# Binder notes: the TetR/AcrR family regulator C-terminal domain from Rhizobium radiobacter

Target sequence: MRKGLEETLTDFATRLLNIFMSRSMIGVYRVVVSEASRLPDLSANFYRNGPDRGADWVADILKEAQGRGEIHVDDPKSAAQQFIGILRGNLYMEIVLGLRKPLDPEEIARAAVSAVDLFLNGVKARI

Starting binder sequence: DKFKKMSREEFLKLFDENVDIFLELVKKLKKGGKDHNTPSFKKELKSKLQKVFNIFFAYLFSD

Here is the predicted structure of the unmutated complex.
């Protein structure tokens, strides 16, 4: 039986946050940002093969869900980028800067559910 | 695309190993200056980053 859209996005969000909160990913992010001006080819490679690829995958999921009539999005890639943006939040900047500890597994689970709920339902009441 | 399922523990072990290799190359670039700013070194650096992302997405997209 195929997973629904909410379950699919929640699984993705949980796994992505597990990666984001790892010491190694935080280290990679710090290094790529610090070297971006010196190694522009490295930063372009990082973006294309990391964030951009992840957003493309989410965008494809949203396109398929829209094709089934489950949602409506004007720009699936933009919506995917916004979804991943909610997951990252200002929190990730604080973590990368060393101002906050990475989320633990329980916090990750709650953050994933919260981000999916916010994204799929929005912040305004629906009529 | 069929991905082998990867547990969080399997992911972290493999990811950490490959990130350490990548970060060591960046450290050499910073310490070695111009001696490590060659086409061959930059190719190796990109290759190791690609391997890091291959592991990243194997985990992210696992069923």
């Amino acid at each position: 039986m195929r997973k629904g859209l909410e379950e699919t996005l929640t699984d993705f969000a949980t796994r992505l946050l597990n990666i984001f909160m790892s010491r190694s990913m935080i280290g990679v992010y710090r290094v790529v940002v610090s070297e971006a001006s010196r190694l522009p080819d490295l930063s372009a490679n990082f973006y294309r093969n990391g964030p951009d690829r992840g957003a493309d995958w989410v965008a494809d999921i949203l396109k398929e869900a829209q094709g089934r009539g489950e949602i409506h999005v004007d720009d699936p890639k933009s919506a995917a980028q916004q979804f991943i943006g909610i997951l990252r939040g200002n929190l990730y900047m604080e973590i990368v800067l060393g101002l906050r500890k990475p989320l633990d597994p329980e916090e990750i689970a709650r953050a994933a559910v919260s981000a999916v709920d916010l994204f799929l339902n929005g912040v305004k009441a629906r009529i | 695309d069929k991905f082998k399922k990867m547990s969080r523990e399997e992911f972290l072990k493999l990811f950490d190993e490959n990130v350490d290799i990548f970060l060591e190359l960046v450290k050499k670039l910073k310490k070695g200056g111009k001696d490590h700013n060659t086409p061959s070194f930059k190719k190796e650096l990109k290759s190791k980053l690609q391997k890091v992302f291959n592991i990243f997405f194997a985990y992210l997209f696992s069923d």

The structures and binding effects on this page all come from computation; none has been measured.

## The end of helix 2

Step 1 makes three edits to the starting design, the first parent sequence: Lys30→Thr + Leu60→Tyr + Phe61→Gly. Together they are predicted to destabilize the complex strongly. Binder Leu60, near the end of helix 2, packs on target Phe12, Arg15, Leu16 and Ile19; Tyr60 keeps only Arg15, adding a backbone hydrogen bond to it. Gly61 nearly loses the target Trp57 that Phe61 covers, and on helix 1 Thr30 has only slight contact with target Glu35. The likely reason is lost nonpolar packing, though the edits cannot be separated. The parent sequence stays.

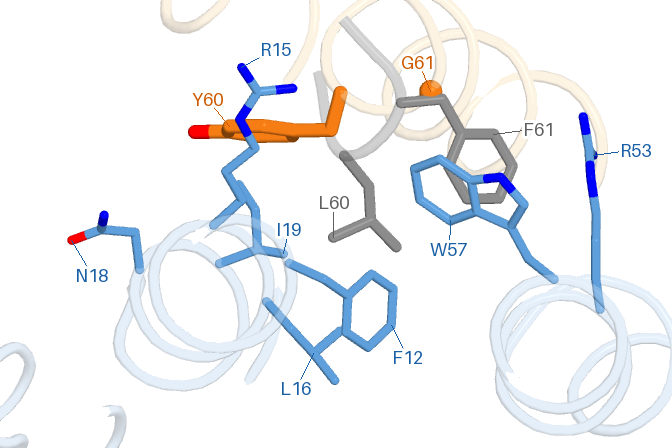
Close-up of Leu60→Tyr and Phe61→Gly near target Phe12, Arg15, Leu16, Ile19 and Trp57, with the old side chain gray, the new one orange and the target's residues blue. Dashes in these pictures mark polar contacts in a single prediction; some don't hold up in repeat predictions, and the text doesn't count them.

Step 2 tests Phe15→Trp + Phe53→Ser + Leu60→Trp. Predicted affinity is much lower, and the parent sequence is kept. On helix 1, Trp15 holds the same target residues as Phe15, Ser24 and Met25. In helix 2, Ser53 gives up packing on target Phe46 and Gly50 for hydrogen bonds to Asn49 and Arg53, while Trp60, like Tyr60 before it, is left with Arg15 alone. A small polar serine probably cannot replace the nonpolar surface of Phe53, and the larger ring at 60 brings no wider contact.

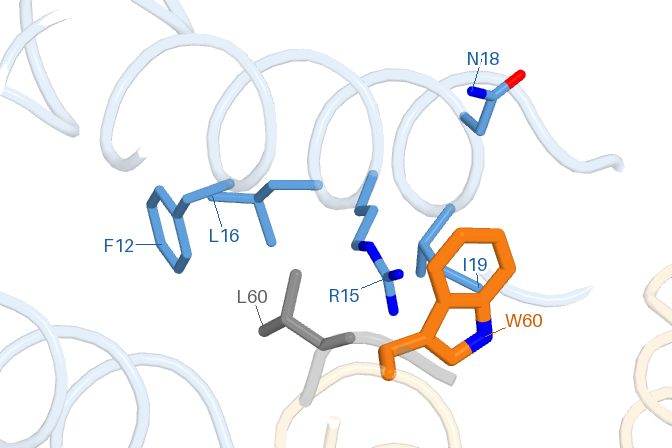
Close-up of Leu60→Trp near target Phe12, Arg15, Leu16, Asn18 and Ile19.

## Phe15, Phe56 and the helix 1 face

Step 3 combines Phe15→Leu + Asp16→Leu + Phe56→Lys. The set is expected to reduce affinity sharply, so it is not carried forward. In the parent sequence, Phe15 packs on target Ser24 and Met25, Asp16 hydrogen-bonds to Ser24, and Phe56 in helix 2 packs on Leu16, Ile19 and Met25. The model cannot place the edited binder reliably, so there are no new contacts to compare. A charged lysine among those nonpolar target residues is a plausible problem, but not an isolated one.

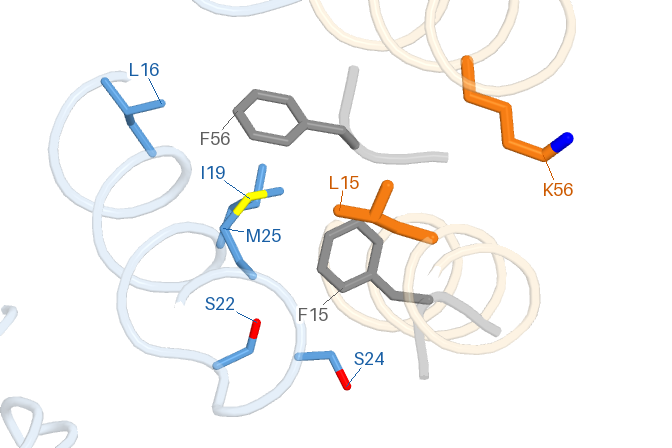
Close-up of Phe15→Leu and Phe56→Lys near target Leu16, Ile19, Ser24 and Met25.

Step 4 brings in Leu23→His + Val26→Phe + Phe56→Asn. This version is predicted to destabilize the complex by a wide margin, and the parent sequence stands. His23, midway along helix 1, leaves target Val31 for Gly27. Phe26 keeps Val31 and adds Glu35. Asn56 holds Ile19 but loses Leu16 and Met25. Polar side chains now sit at two positions that had packed on nonpolar residues, which may outweigh the extra contact from Phe26.

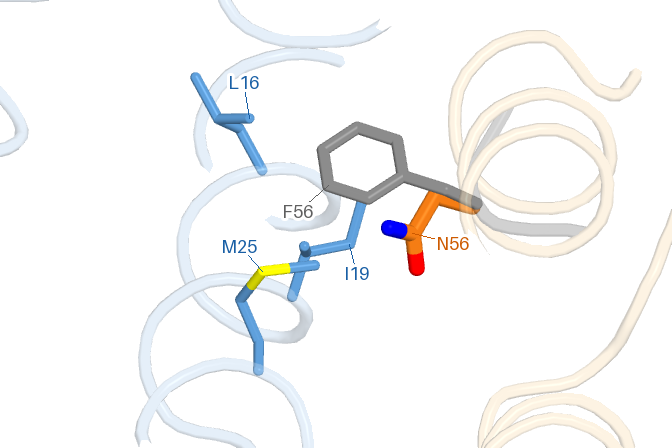
Close-up of Phe56→Asn near target Leu16, Ile19 and Met25.

## Phe22, position 30 and the middle of helix 2

Step 5 applies Phe22→Leu + Lys30→Phe + Leu49→Glu. Predicted affinity falls a long way, and none of the edits is kept. Phe22 packs on target Val28 and Leu42 from helix 1, whereas Leu22 has no lasting contact. Phe30 actually touches more than Lys30 does, reaching Arg38 and Leu39 as well as Glu35. Glu49 in helix 2 has only faint contact where Leu49 packs on Leu42 and Phe46. An acidic side chain suits that nonpolar pair poorly, which may explain part of the loss.

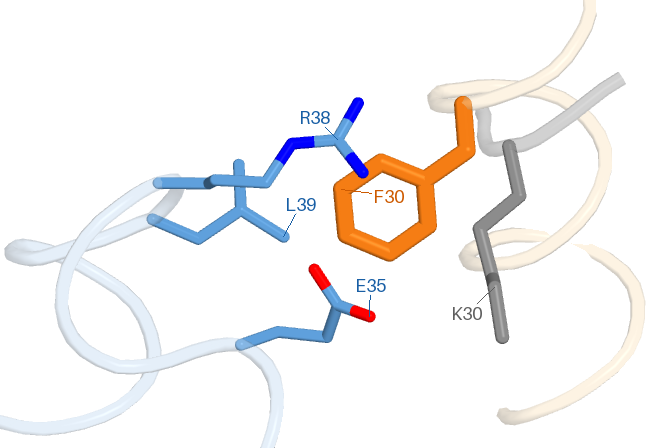
Close-up of Lys30→Phe near target Glu35, Arg38 and Leu39.

Step 6 joins Phe22→Leu + Phe57→Asn + Leu60→Ile. Again the complex is predicted to be strongly destabilized, and the parent sequence is unchanged. Leu22 once more finds no steady partner. Asn57, late in helix 2, packs only on target Arg53, while Phe57 also covers Gly50 and Gly54. Ile60 keeps all four of Leu60's partners: Phe12, Arg15, Leu16 and Ile19. The contacts therefore point toward the two lost phenylalanines rather than position 60, though only as an inference.

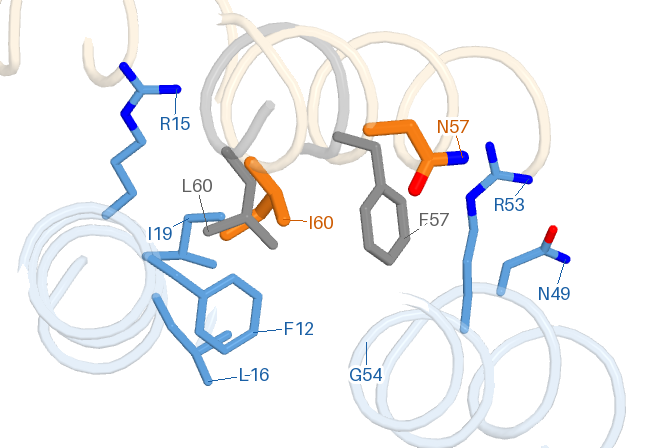
Close-up of Leu60→Ile and Phe57→Asn near target Phe12, Arg15, Leu16, Ile19, Arg53 and Gly54.

Step 7 introduces Leu12→Trp + Lys30→Arg + Phe53→Leu. The trio is predicted to stabilize the complex, and all three edits pass into the new parent sequence. Near the start of helix 1, Leu12 has only slight contact with target Ser22; Trp12 packs on Asn18, Ile19 and Ser22. Arg30 forms a hydrogen bond to Ser34 and a salt bridge with Glu35, despite lying close to the like-charged Arg38. Leu53 keeps Phe53's contacts with Phe46, Asn49 and Gly50. The added aromatic surface and the charge pairing are both reasonable explanations, but their shares are unknown.

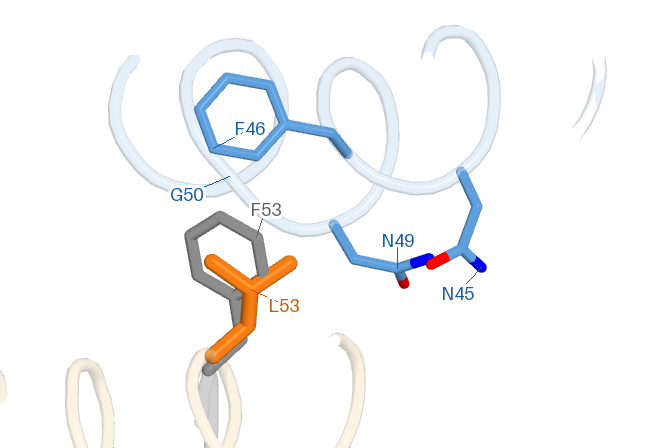
Close-up of Phe53→Leu near target Asn45, Phe46, Asn49 and Gly50.

## Helix 1 from Phe15 to position 30

Step 8 edits the new parent sequence with Phe15→Met + Asp16→Asn + Leu23→Arg. Predicted affinity is lower, so the edits are dropped. Phe15 now packs on target Ile19, Ser24 and Met25, and Met15 holds none of them steadily. Asn16 preserves the hydrogen bond to Ser24. Arg23 gives up Val31 for a weak touch on Gly27. A charged side chain is a poor substitute for leucine against valine, so positions 15 and 23 look more suspect than 16.

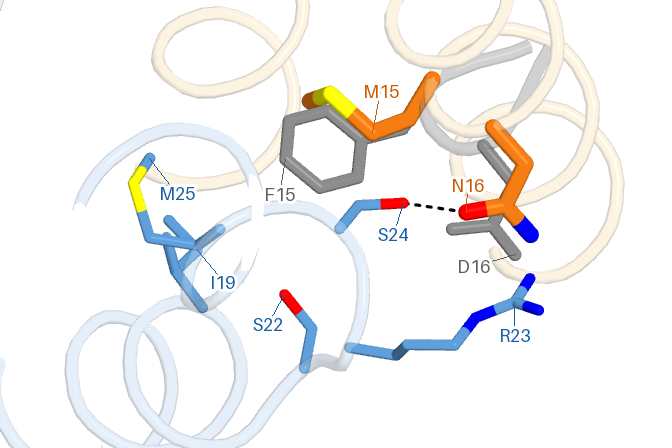
Close-up of Phe15→Met and Asp16→Asn near target Ile19, Ser24 and Met25.

Step 9 pairs Phe15→Leu with two neighbors further along helix 1, Leu29→Arg + Arg30→Val. The combination is expected to reduce affinity, and the parent sequence remains. Leu15 retains target Met25 but not Ile19 or Ser24. Arg29 still packs on Leu39. Val30 touches Glu35 but, having no charge, cannot keep the salt bridge, and the hydrogen bond to Ser34 goes too. Less packing at 15 and lost polar contacts at 30 both fit the result.

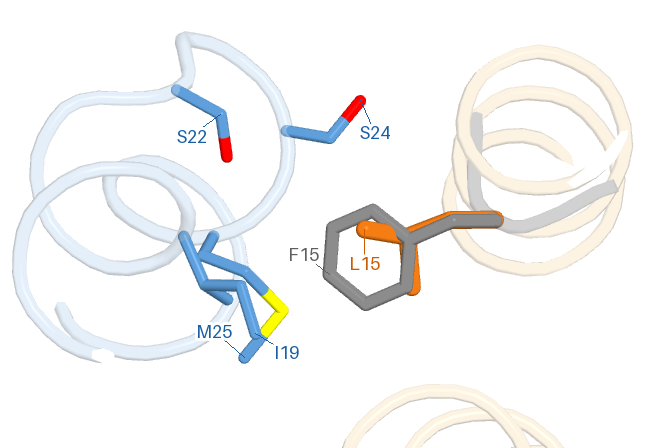
Close-up of Phe15→Leu near target Ile19, Ser24 and Met25.

## The outer positions of helix 2

Step 10 changes three helix 2 residues: Lys46→Leu + Gln50→Thr + Phe61→Leu. Predicted affinity is higher, and all three edits join the parent sequence. Lys46 packs on target Asn45 alone, while Leu46 reaches Asp41, Leu42 and Asn45. Thr50 trades a hydrogen bond with Asn49 for one with Asn45. Leu61 keeps Trp57 and adds Phe12. More nonpolar contact at 46 and 61 probably helps, though the step does not separate the edits.

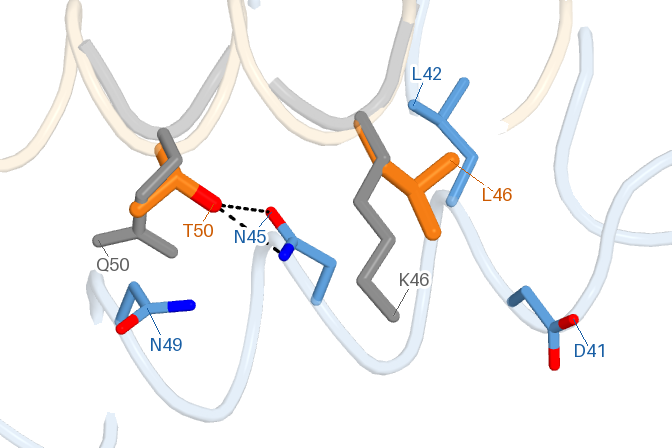
Close-up of Lys46→Leu and Gln50→Thr near target Asp41, Leu42, Asn45 and Asn49.

## Positions 23 and 60, with their neighbors

Step 11 explores Leu23→Phe + Leu29→His + Leu60→Ile. Predicted affinity is essentially unchanged, and the parent sequence is retained. Phe23 keeps target Val31 and adds Gly27 and Val28. His29 still packs on Leu39 but loses Arg38, including a backbone hydrogen bond to it. Ile60 keeps Phe12, Arg15 and Leu16 and gains Ile19. The gains and losses may simply offset each other.

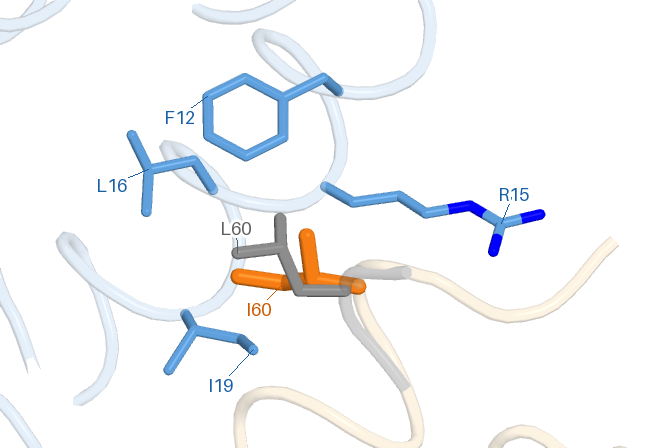
Close-up of Leu60→Ile near target Phe12, Arg15, Leu16 and Ile19.

Step 12 places Leu60→Ile beside Phe15→Leu + Lys42→Glu. This set is predicted to destabilize the complex, and the parent sequence holds. Leu15 again keeps only target Met25. At the start of helix 2, Glu42 loses Lys42's packing on Leu39 and lies near Asp41, where like charges should repel. Ile60 makes the same contacts as in the step before, so positions 15 and 42 are the likelier sources of the loss.

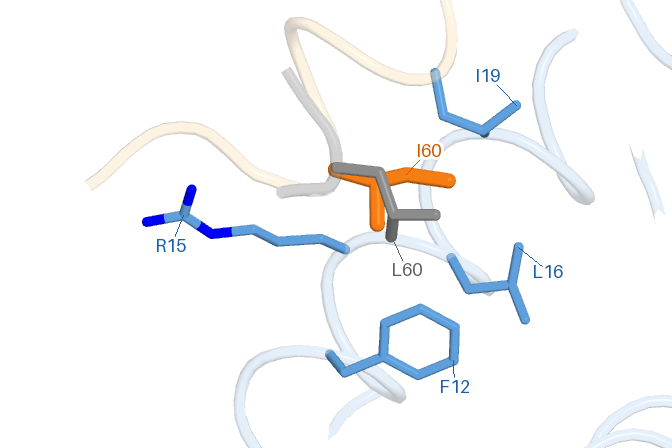
Close-up of Leu60→Ile, in the set with Phe15→Leu and Lys42→Glu, near target Phe12, Arg15, Leu16 and Ile19.

Step 13 takes Leu23→Phe + Ala58→Ser + Leu60→Ile. The model expects no real change in affinity, and the parent sequence stays as it is. Phe23 and Ile60 make the broader contacts already described. Position 58 in helix 2 has no steady target contact as either alanine or serine, which fits its apparent lack of influence. Why the extra packing at 23 and 60 brings no gain is not clear from the contacts.

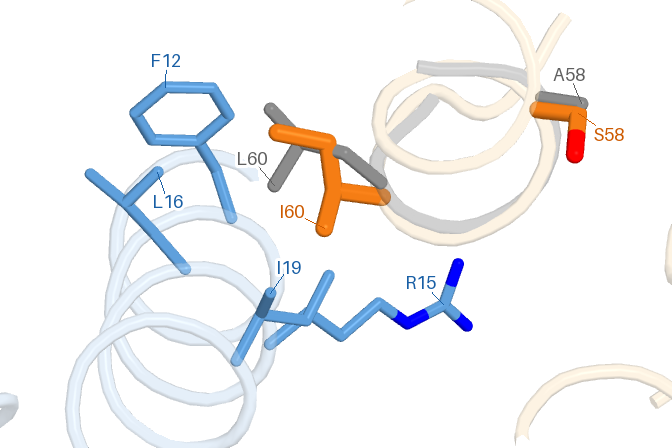
Close-up of Leu60→Ile and Ala58→Ser near target Phe12, Arg15, Leu16 and Ile19.

## Across both helices

Step 14 tries Val19→Tyr + Leu49→Gln + Phe57→Ser. It is expected to reduce affinity and is not adopted. Tyr19 on helix 1 keeps target Ser24 and Val28 and adds Gly27. Gln49 still packs on Leu42 and Phe46 and gains hydrogen bonds to Leu42's backbone and to Asn45. Ser57, however, exchanges packing on Gly50, Arg53 and Gly54 for a hydrogen bond to the backbone of Asn49. Serine is much smaller than phenylalanine, so this lost surface is a reasonable suspect.

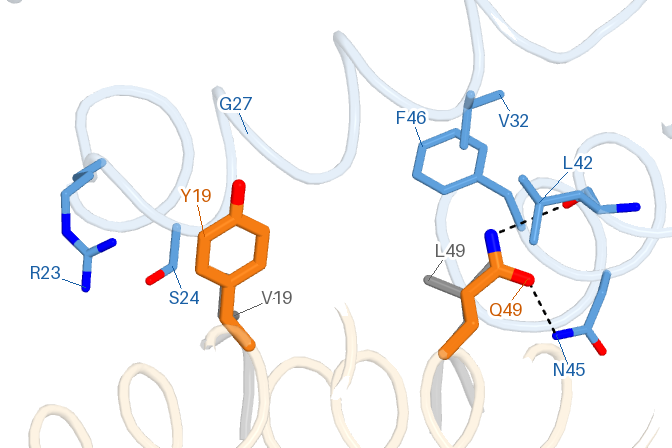
Close-up of Leu49→Gln and Val19→Tyr near target Ser24, Gly27, Leu42, Asn45 and Phe46.

Step 15 sets Asp16→Lys + Leu53→Arg + Leu60→Val. Predicted affinity drops heavily, leaving the parent sequence in place. Lys16 loses the hydrogen bond to target Ser24. Arg53 bonds to Asn45 and packs on Asn49, but no longer covers Phe46 or Gly50. Val60 loses Arg15 and gains Ile19. Putting a charge at 53, where leucine meets nonpolar Phe46, may be costly; the other edits could contribute.

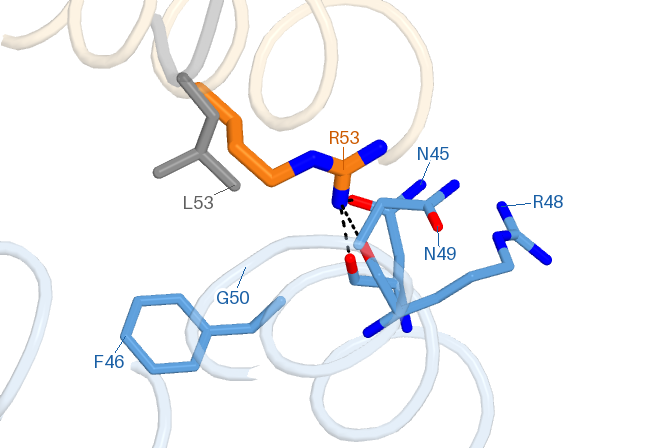
Close-up of Leu53→Arg near target Asn45, Phe46, Asn49 and Gly50.

Step 16 alters helix 2 with Leu45→Arg + Phe56→Arg + Phe57→Ser. The edits are predicted to destabilize the complex severely, and the parent sequence is kept. They replace Leu45's packing on target Leu42, Phe56's on Leu16, Ile19, Phe20 and Met25, and Phe57's on Gly50, Arg53 and Gly54. No trustworthy placement emerges, so the new contacts are unknown. Two added positive charges in largely nonpolar surroundings offer a plausible reason.

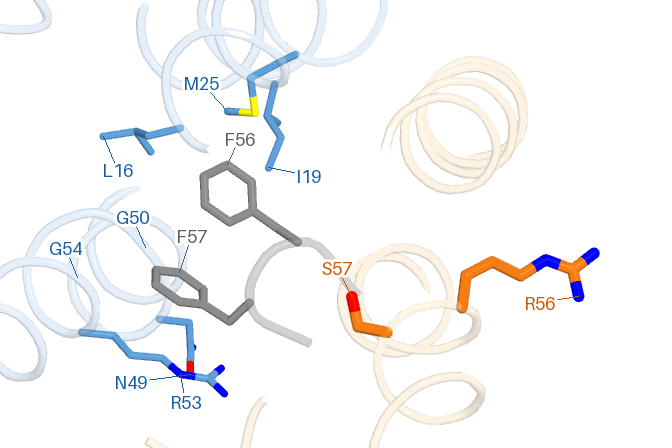
Close-up of Phe57→Ser and Phe56→Arg, laid onto the earlier design's pose, near target Leu16, Ile19, Met25, Gly50, Arg53 and Gly54.

Step 17 examines Leu23→Phe + Thr50→Glu + Phe56→Ala. Predicted affinity is about level with the parent sequence, which is not replaced. Phe23 again adds target Gly27 and Val28 to Val31. Glu50 packs on Asn49 in place of Thr50's hydrogen bond to Asn45. Ala56 keeps Ile19 but loses Leu16, Phe20 and Met25. The wider contact at 23 may compensate for the smaller side chain at 56, but this set cannot show it.

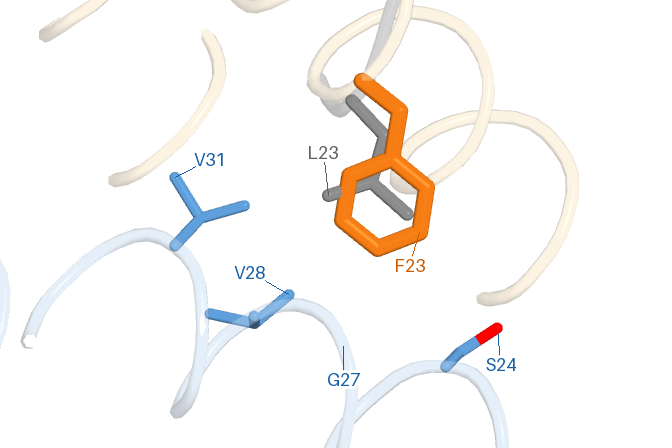
Close-up of Leu23→Phe near target Ser24, Gly27, Val28 and Val31.

## The final sequence

The overall best is the parent sequence set at step 10. It carries Leu12→Trp, Lys30→Arg, Lys46→Leu, Gln50→Thr, Phe53→Leu and Phe61→Leu, and its predicted affinity is far higher than the starting design's.

Final binder sequence: DKFKKMSREEFWKLFDENVDIFLELVKKLRKGGKDHNTPSFKKELLSKLTKVLNIFFAYLLSD

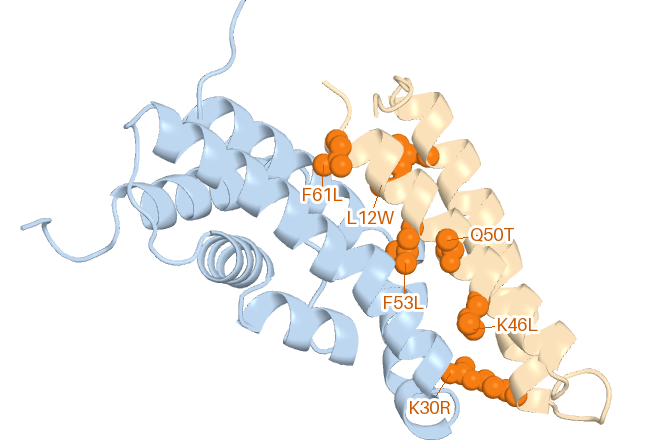
The whole final complex, with the target pale blue, the binder pale orange and the side chains that differ from the start shown as orange spheres.

## What this target wants from a binder

The predictions favor two helices presenting a broad nonpolar face. On helix 1, Phe15 and Phe22 deserve to stay aromatic: every set that shrinks either one scores worse, though never in isolation. Trp12 is a promising contact for target Asn18, Ile19 and Ser22. Position 23 accepts leucine or phenylalanine against Val31, while histidine and arginine appear only in losing sets. Asp16 is best kept for its hydrogen bond to Ser24; asparagine preserves that bond, but its own effect is unresolved.

At position 30, arginine is favored for its pairing with target Glu35 and its hydrogen bond to Ser34. Near Asp41, an added acid at position 42 is best avoided.

On helix 2, leucine suits positions 45, 46, 49 and 53, which face target Leu42, Phe46 and their neighbors. Phe57 should stay large and nonpolar, and leucine at 61 serves Phe12 and Trp57. Position 60 favors leucine or isoleucine; the larger aromatics lose contacts there. Position 56 is less settled: lysine, asparagine and arginine all sit in heavily losing sets, yet alanine appears in a neutral one. Avoiding charged or polar groups there is better supported than insisting on phenylalanine.

Most edits were tested in groups, so these preferences are best read as computed guidance for single-edit tests, not as settled rules.